# Reshaping an antibody Fv against a DUF4248 protein

Our target is a DUF4248 domain-containing protein from Segatella copri: MEQNKDNFKIREYGRMELAAKYCNCIMPESVWKKFRRWMHLYPGLMEQLAAIGYTERSRSFTPAQVRLIVDALGEP

We start from this Fv, with its heavy chain (HC) and light chain (LC) each numbered sequentially: VH: QVQLQESGPGLVAPSQSLSITCTVSGFSLSDKSVNWVRQPPGKGLEWLGMIRSDGSTSYNSALKSRLSISKDNSKSQVFLKMNSLHTDDTARYYCARMVRRALDYWGQGTTLTVSS VL: DIVLTQSPASLSASVGETVTITCRASGNVRIQLAWYQQKQGKSPQLLVYYAEILEDGVPSRFSGSGSGTQYSLKINSLQPDDFGSYYCQHDDNSLVTFGGGTKLEIK

Computed backbone of the complex, before any changes:
């Protein structure tokens, strides 16, 4: 049985789940704050996310939204 | 806690091949990409290539025909091979981890001298 | 391929002064720009990523800025420990390039 291939995959992620892959911060609130800052900083990313259904109330990212984030911020 | 360490032959003759090993700890090669960068004495940094978490590679186009990067995830090792060495390949060779499109941890580097 | 041009190539400044190093990209790099410090005989160390975000542990007297094709690293209140070489870097979809470097000498 092949055990976990720890490769990052494009799939649905919870927002904290994805943010934690990019940042190893001690406090959970710092993790989301940093990640959200990075998303807002990259030109056009928030507009692209909104165009495919992301809102400030979203608690997860769809696979298509994850693709946009990875294309902008790099792999975690 | 994150560490990278290069090891290589030190001195190699022209036209021979180079093999350098990067041993990593504090993270998994299945999670992060590793890059190779060299620095000739007194000169700037030159990117050589990378191997991604999924094993795919990218190379500096000027050097691509002579480079091969591979890894063994279970041994936490990344390998750089370079063929047809010239004296111009004399440099310090680094491996470094990439995250957020930046190189956050670097090894100490290993010096390669190409000389008759 | 993106080319990064740093200026100046070398710079002398006194302790306590403020200096600015620039990195110009041949195309829009959309803040995907990092800065490194390399002290004599040591490995490079990451200072800044995403153009303006300091790596943990980097003193707040360092700051990055810029957008599009023009980026800067500013060092306030130079300390003796700040001398060395500084490099900018961009990752264009797994094609990585470095600027030519700036050598900072403190007097």
């Amino acid at each position: 049985m092949e055990q976990n291939k720890d490769n990052f995959k494009i799939r649905e992620y919870g927002r904290m789940e994805l943010a934690a892959k990019y940042c190893n911060c001690i406090m959970p609130e710092s993790v989301w704050k940093k990640f959200r800052r990075w998303m807002h900083l990259y030109p056009g990313l928030m507009e692209q996310l909104a165009a495919i259904g992301y809102t400030e109330r979203s608690r997860s990212f769809t696979p298509a939204q994850v693709r946009l984030i990875v294309d902008a911020l790099g792999e975690p | 806690q994150v560490q990278l360490q290069e090891s290589g032959p030190g001195l190699v003759a022209p036209s021979q091949s180079l093999s350098i090993t990067c041993t990593v700890s504090g993270f998994s090669l299945s999670d992060k990409s590793v890059n190779w960068v060299r620095q000739p004495p007194g000169k700037g940094l030159e990117w050589l290539g990378m191997i991604r978490s999924d094993g795919s590679t990218s190379y500096n186009s000027a050097l691509k025909s002579r480079l091969s990067i591979s890894k063994d995830n279970s041994k936490s090792q990344v390998f750089l091979k370079m063929n047809s060495l010239h004296t111009d390949d004399t440099a310090r060779y680094y491996c470094a981890r990439m995250v957020r499109r930046a190189l956050d941890y670097w090894g100490q580097g290993t010096t390669l001298t190409v000389s008759s | 391929d993106i080319v990064l041009t740093q200026s100046p190539a070398s710079l002398s400044a006194s302790v306590g002064e403020t200096v600015t190093i620039t990195c110009r990209a041949s195309g829009n790099v959309r803040i995907q720009l990092a800065w490194y410090q390399q002290k004599q005989g040591k490995s490079p160390q990451l200072l800044v990523y995403y153009a303006e975000i300091l790596e943990d542990g980097v003193p707040s007297r360092f700051s990055g800025s810029g957008s599009g094709t023009q980026y800067s690293l500013k060092i306030n209140s130079l300390q003796p420990d700040d001398f060395g070489s500084y490099y900018c870097q961009h990752d264009d979809n797994s094609l990585v390039t470095f600027g030519g470097g700036t050598k900072l000498e403190i007097k």

Every structure and every effect on binding here is a computed prediction, not a measurement.

## Candidate 1: CDR-L2

We begin with LC Y50L and LC I53L, a pair predicted to be harmful. LC Y50 lies against the target's W38 and L73 and hydrogen-bonds to the L73 backbone. Leucine keeps the packing but has no hydroxyl to make that bond. LC L53 touches the same residues as isoleucine, so the lost bond is the likelier cause. The starting design stays our reference.

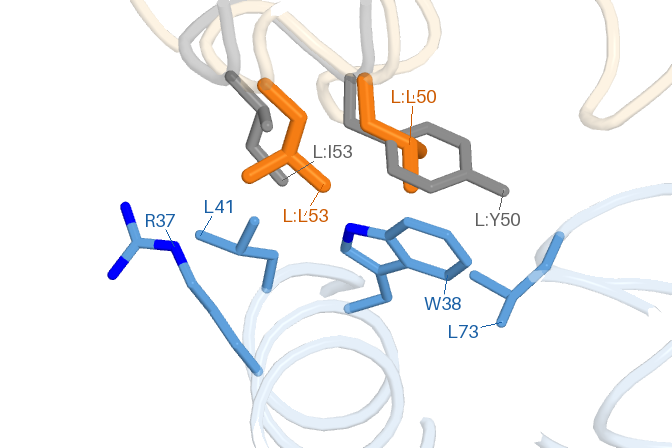
LC Y50L and LC I53L beside target R37, W38, L41 and L73, with old side chains gray, new ones orange and target residues blue. Here and below, any dashes link polar atoms that lie close in one sampled model; the description keeps to bonds found in a majority of the models.

## Candidate 2: CDR-H2 and CDR-L2

With HC D54S and LC L54R, the modelled interface improves. The HC aspartate only grazes target N7, the serine has no lasting contact, and LC position 54 has none before or after. Contacts don't explain this gain, but both replacements enter the reference.

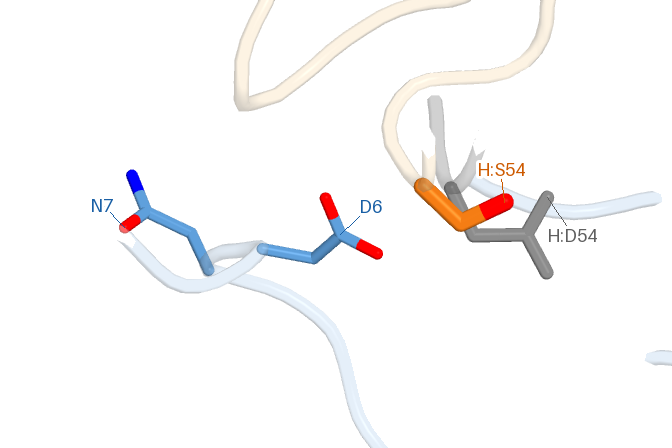
HC D54S near target D6 and N7.

## Candidate 3: CDR-H1 and CDR-H2

Next come HC D31S and HC S54R, which give a poorer predicted binder. The arginine reaches target N7 and adds a backbone hydrogen bond. However, HC position 31 loses its faint touch on target P76, and LC R30 loses a hydrogen bond to target Y42. Those losses may outweigh the gain. We keep neither replacement.

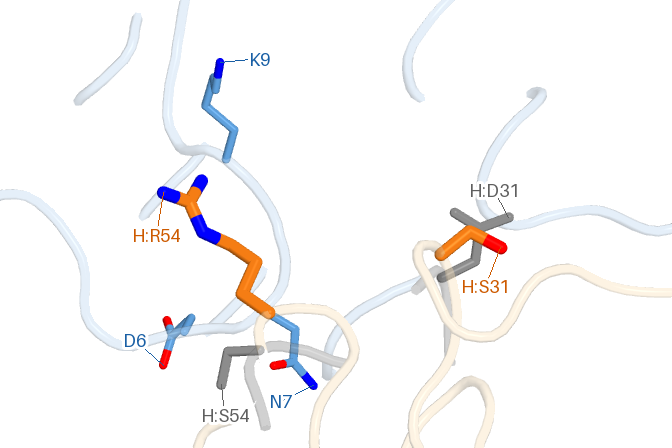
HC D31S and HC S54R near target D6, N7 and K9.

## Candidate 4: CDR-H2 and CDR-L2

HC S53Y with LC I53L is predicted to be severely damaging. The tyrosine leans on target E75, which serine only brushed, while the leucine again preserves its contacts. Meanwhile, HC K32 loses its hydrogen bond to the target's K21 backbone. Perhaps the bulky ring disturbs the neighboring loop. The reference stands.

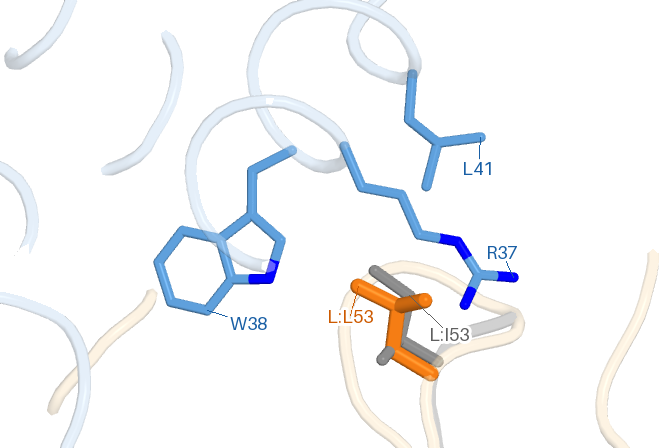
LC I53L beside target R37, W38 and L41.

## Candidate 5: CDR-L1 and CDR-L2

Now take LC Q32R and LC I53V, together predicted to be advantageous. The glutamine rests on target Y42 and hydrogen-bonds to the A72 backbone. Arginine, longer and richer in donors, bonds to both Y42 and the D71 backbone. The smaller valine keeps target R37 but releases W38 and L41. I suspect the arginine drives the gain, though we can't separate the two. Both carry forward.

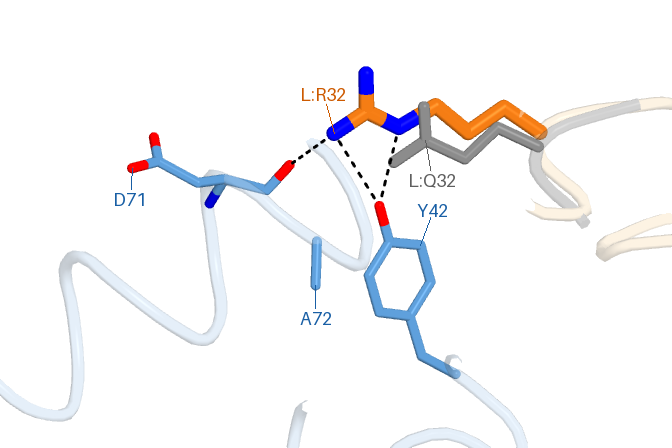
LC Q32R with target Y42, D71 and A72.

## Candidate 6: CDR-H2

After HC R52K and HC S54D, the modelled interface deteriorates sharply. Faint contacts with target E75, D6 and N7 disappear, and HC V99 comes off target Y22. Putting a carboxylate back near target D6 may be unfavorable, and lysine may be a poor substitute for arginine's broad, charged tip. We discard both.

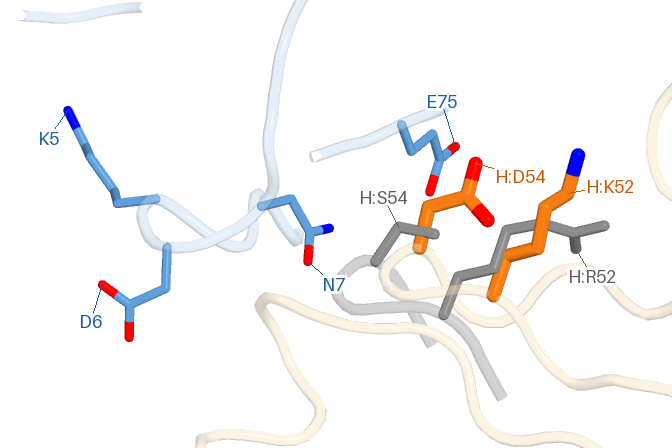
HC R52K and HC S54D near target K5, D6, N7 and E75.

## Candidate 7: CDR-H1 and CDR-H3

HC D31E and HC Y105F are predicted to destabilize the complex. Glutamate skims target P76 just as aspartate did, while phenylalanine gives up tyrosine's light touch on target N24. HC S53 gains a bond to the target's N7 backbone, but HC V99 again leaves target Y22, which may matter more. The reference holds.

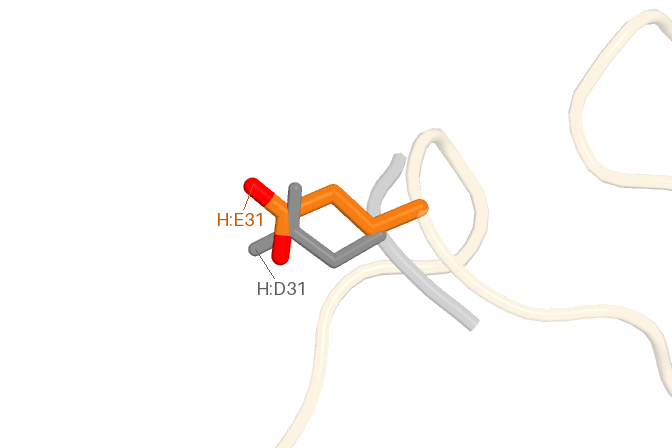
HC D31E, with no target residue close enough to draw.

## Candidate 8: CDR-H3 and CDR-L2

Combining HC R101W with LC Y50V makes a much poorer predicted binder. In the reference, HC R101 hydrogen-bonds to the target backbone at D71 and A72, and LC Y50 does so at L73. The candidate cannot be placed reliably, so we have no new contacts to read. Removing both anchors plausibly explains that, and we move on without it.

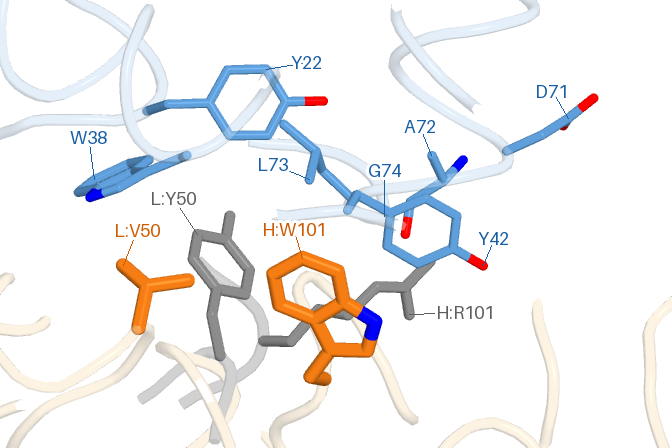
HC R101W and LC Y50V with target Y22, W38, Y42 and D71 to G74.

## Candidate 9: CDR-L1 and CDR-L2

LC I31W plus LC V53Q is predicted to be very harmful. Isoleucine fits against target L41, Y42 and P43, whereas tryptophan keeps only P43. The glutamine trades target R37 for L41. The Fv repositions, and although LC R32 gains a salt bridge to target D71, the HC loses bonds to target K21 and Y22. The ring may simply be too large. Neither replacement stays.

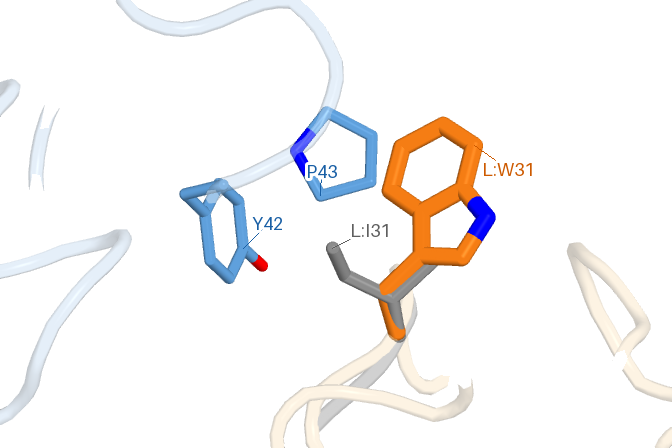
LC I31W near target Y42 and P43, with the old binder laid onto the new pose.

## Candidate 10: CDR-H2 and CDR-H3

HC S54R returns, now with HC R97H, and the pair is predicted to stabilize the complex. The new arginine settles against target N7, where serine hardly reached, while histidine gives up a hydrogen bond to target N24. Remember that HC S54R was also in candidate 3, so any benefit seems to depend on context. This becomes our reference.

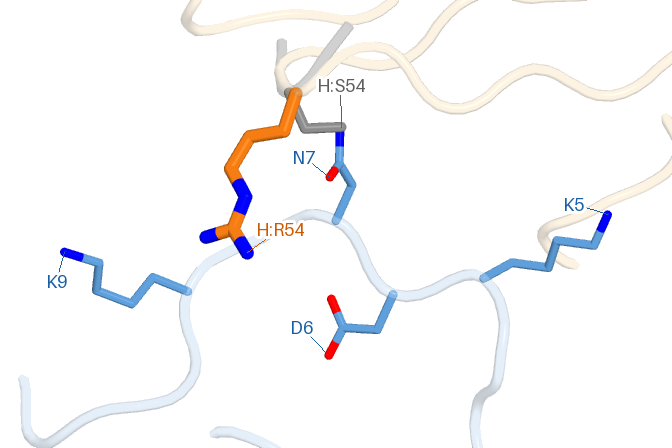
HC S54R near target K5, D6, N7 and K9.

## Candidate 11: CDR-H3 and CDR-L2

Under HC R101Y and LC V53Y, the modelled interface deteriorates badly. HC Y101 keeps the backbone bond to target D71 but not A72. LC Y53 leaves target R37 to contact and hydrogen-bond with L41. The Fv moves, gaining a salt bridge to target K21 but losing its hold on P76 and the Y22 backbone. That rearrangement may be the cost, and we drop the pair.

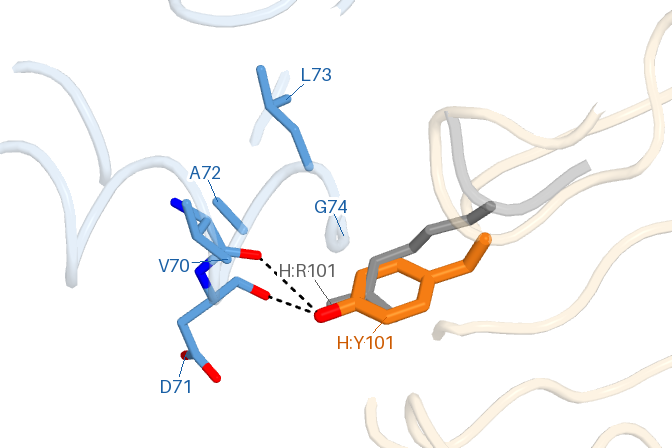
HC R101Y beside target V70 to G74.

## Candidate 12: CDR-H2 and CDR-H3

HC S58W with HC R101K is predicted to be strongly damaging. The tryptophan finds no lasting contact, where serine grazed target K5. Lysine still lies along target L73 and G74 but loses the backbone bonds to D71 and A72, despite keeping the charge. A new salt bridge from HC R52 to target E75 apparently cannot compensate. The reference is unchanged.

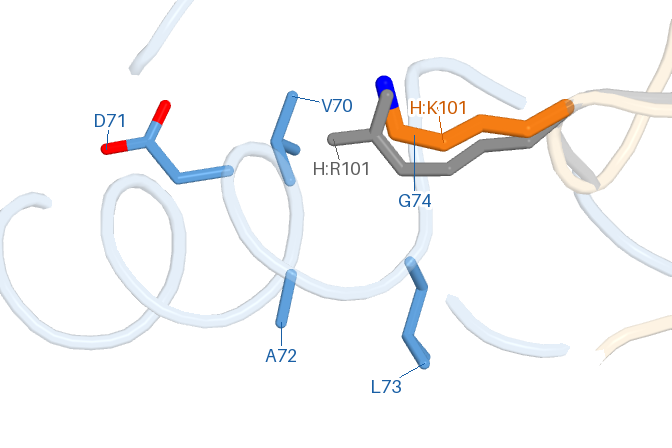
HC R101K beside target V70 to G74.

## Candidate 13: CDR-H3 and the LC framework

Here HC R101Y is paired with LC Y49I, and the combination is predicted to be tolerated, about level with the reference. The tyrosine bonds to the target's D71 backbone and rests against D71, L73 and G74. Isoleucine only brushes target W38, which LC Y49 pressed against. New HC bonds to target N7 and P76 may offset losses at K21 and Y22. This suggests LC V53Y was the bigger problem in candidate 11. With no gain, we keep the reference.

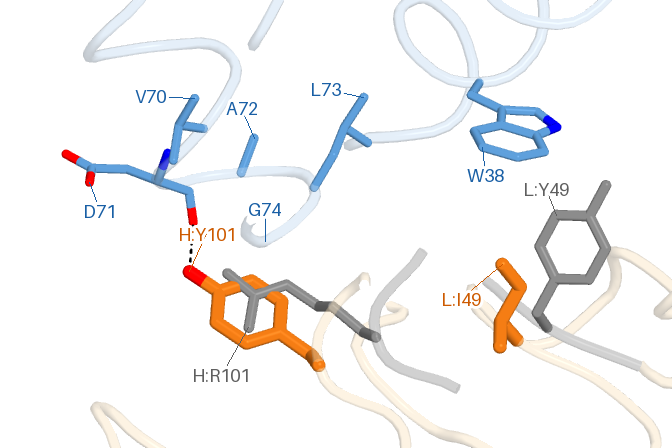
HC R101Y and LC Y49I with target W38 and V70 to G74.

## Candidate 14: CDR-H2 and the LC framework

HC R52Y and LC Y49Q yield a poorer predicted binder. HC position 52 swaps target K5 for N7, and the polar glutamine loses target W38 altogether. HC R54 and HC R100 gain contacts, but HC K32 releases target K21 and P76, and HC V99 releases Y22. Leaving W38 less covered may contribute. We keep neither.

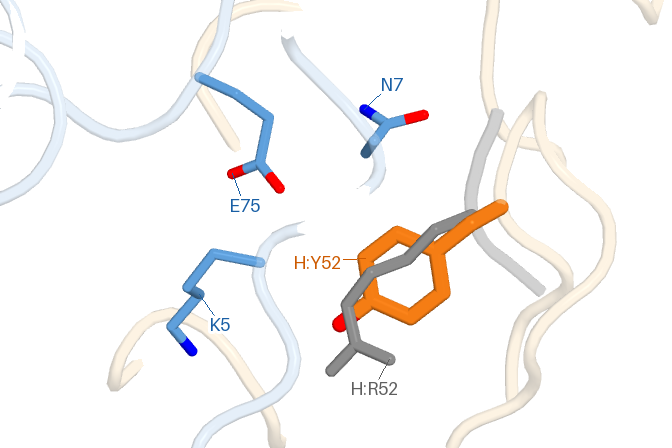
HC R52Y near target K5, N7 and E75.

## Candidate 15: CDR-H2 and CDR-L2

HC R54S and LC Y50N are predicted to destabilize the complex greatly. No dependable binding arrangement emerges. Serine served at HC position 54 in earlier references, so suspicion falls on the asparagine, probably too short to both cover target W38 and reach the L73 backbone. We set this pair aside.

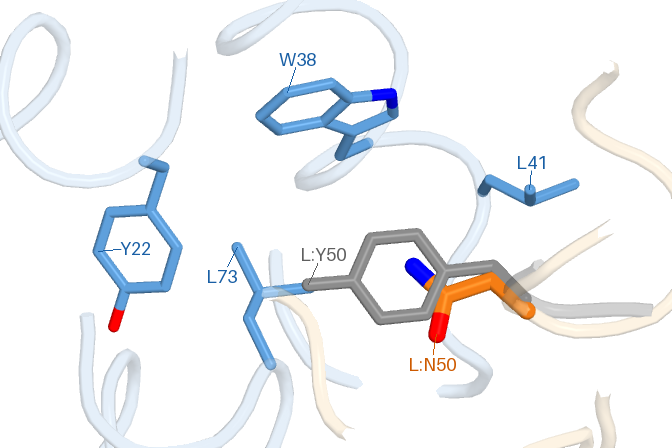
LC Y50N near target Y22, W38, L41 and L73, with the variant laid onto the earlier design's pose.

## Candidate 16: CDR-H2 and CDR-H3

With HC R52N and HC R101K, we get a far poorer predicted binder. Asparagine loses target K5, and lysine again misses the D71 and A72 backbone. The Fv sits differently, with HC V99 off target Y22 and LC V53 off target R37. The repeat hints that lysine cannot reproduce arginine's bonding geometry. The reference remains.

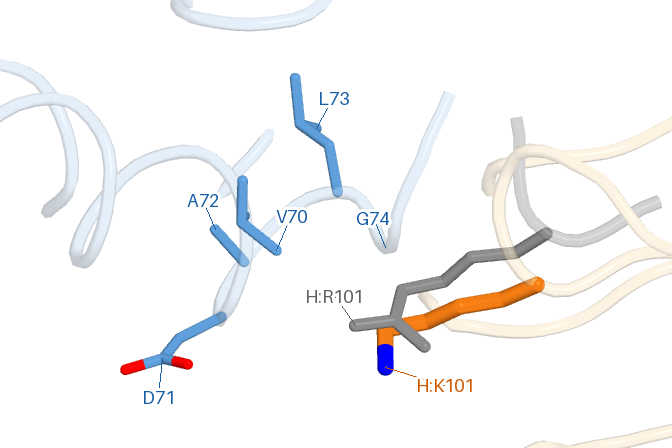
HC R101K alongside target V70 to G74.

## What this target wants

The best design is candidate 10, a far better predicted binder than the start, with a confidently modelled interface. It carries HC D54R, HC R97H, LC Q32R, LC I53V and LC L54R.

Its sequence is: VH: QVQLQESGPGLVAPSQSLSITCTVSGFSLSDKSVNWVRQPPGKGLEWLGMIRSRGSTSYNSALKSRLSISKDNSKSQVFLKMNSLHTDDTARYYCAHMVRRALDYWGQGTTLTVSS VL: DIVLTQSPASLSASVGETVTITCRASGNVRIRLAWYQQKQGKSPQLLVYYAEVREDGVPSRFSGSGSGTQYSLKINSLQPDDFGSYYCQHDDNSLVTFGGGTKLEIK

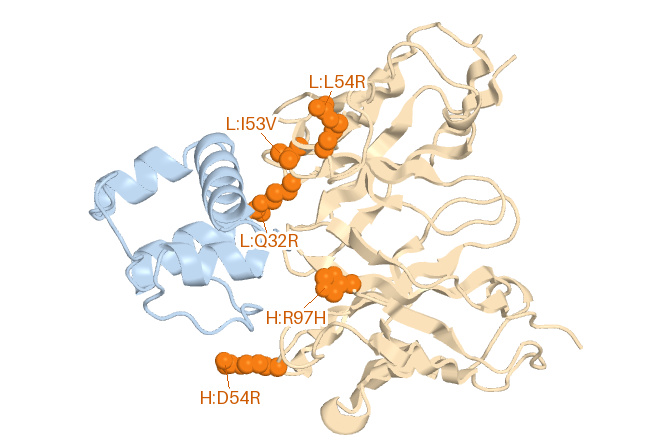
The whole final complex, with the target pale blue, the binder pale orange and side chains that differ from the start as orange spheres.

The predictions favor long hydrogen-bond donors that reach the target's backbone: HC R101 to D71 and A72, LC R32 to D71, HC R100 to Y22 and HC K32 to K21. Tyrosine can stand in at HC position 101 in one setting.

They also favor covering the target's hydrophobic helical surface. LC Y50 meets W38 and L73 while bonding to the backbone, LC Y49 adds cover on W38, and compact LC I31 fits L41, Y42 and P43. Nearby, HC V99 rests on target Y22 and P76. At the edges, HC R52 and HC R54 meet target K5 and N7, and LC D56 pairs with target K34.

Because replacements came in pairs, individual blame is uncertain. Still, the predictions argue against replacing LC Y50 or HC R52, against lysine at HC position 101, and against bulky rings at LC positions 31 and 53 or HC position 53.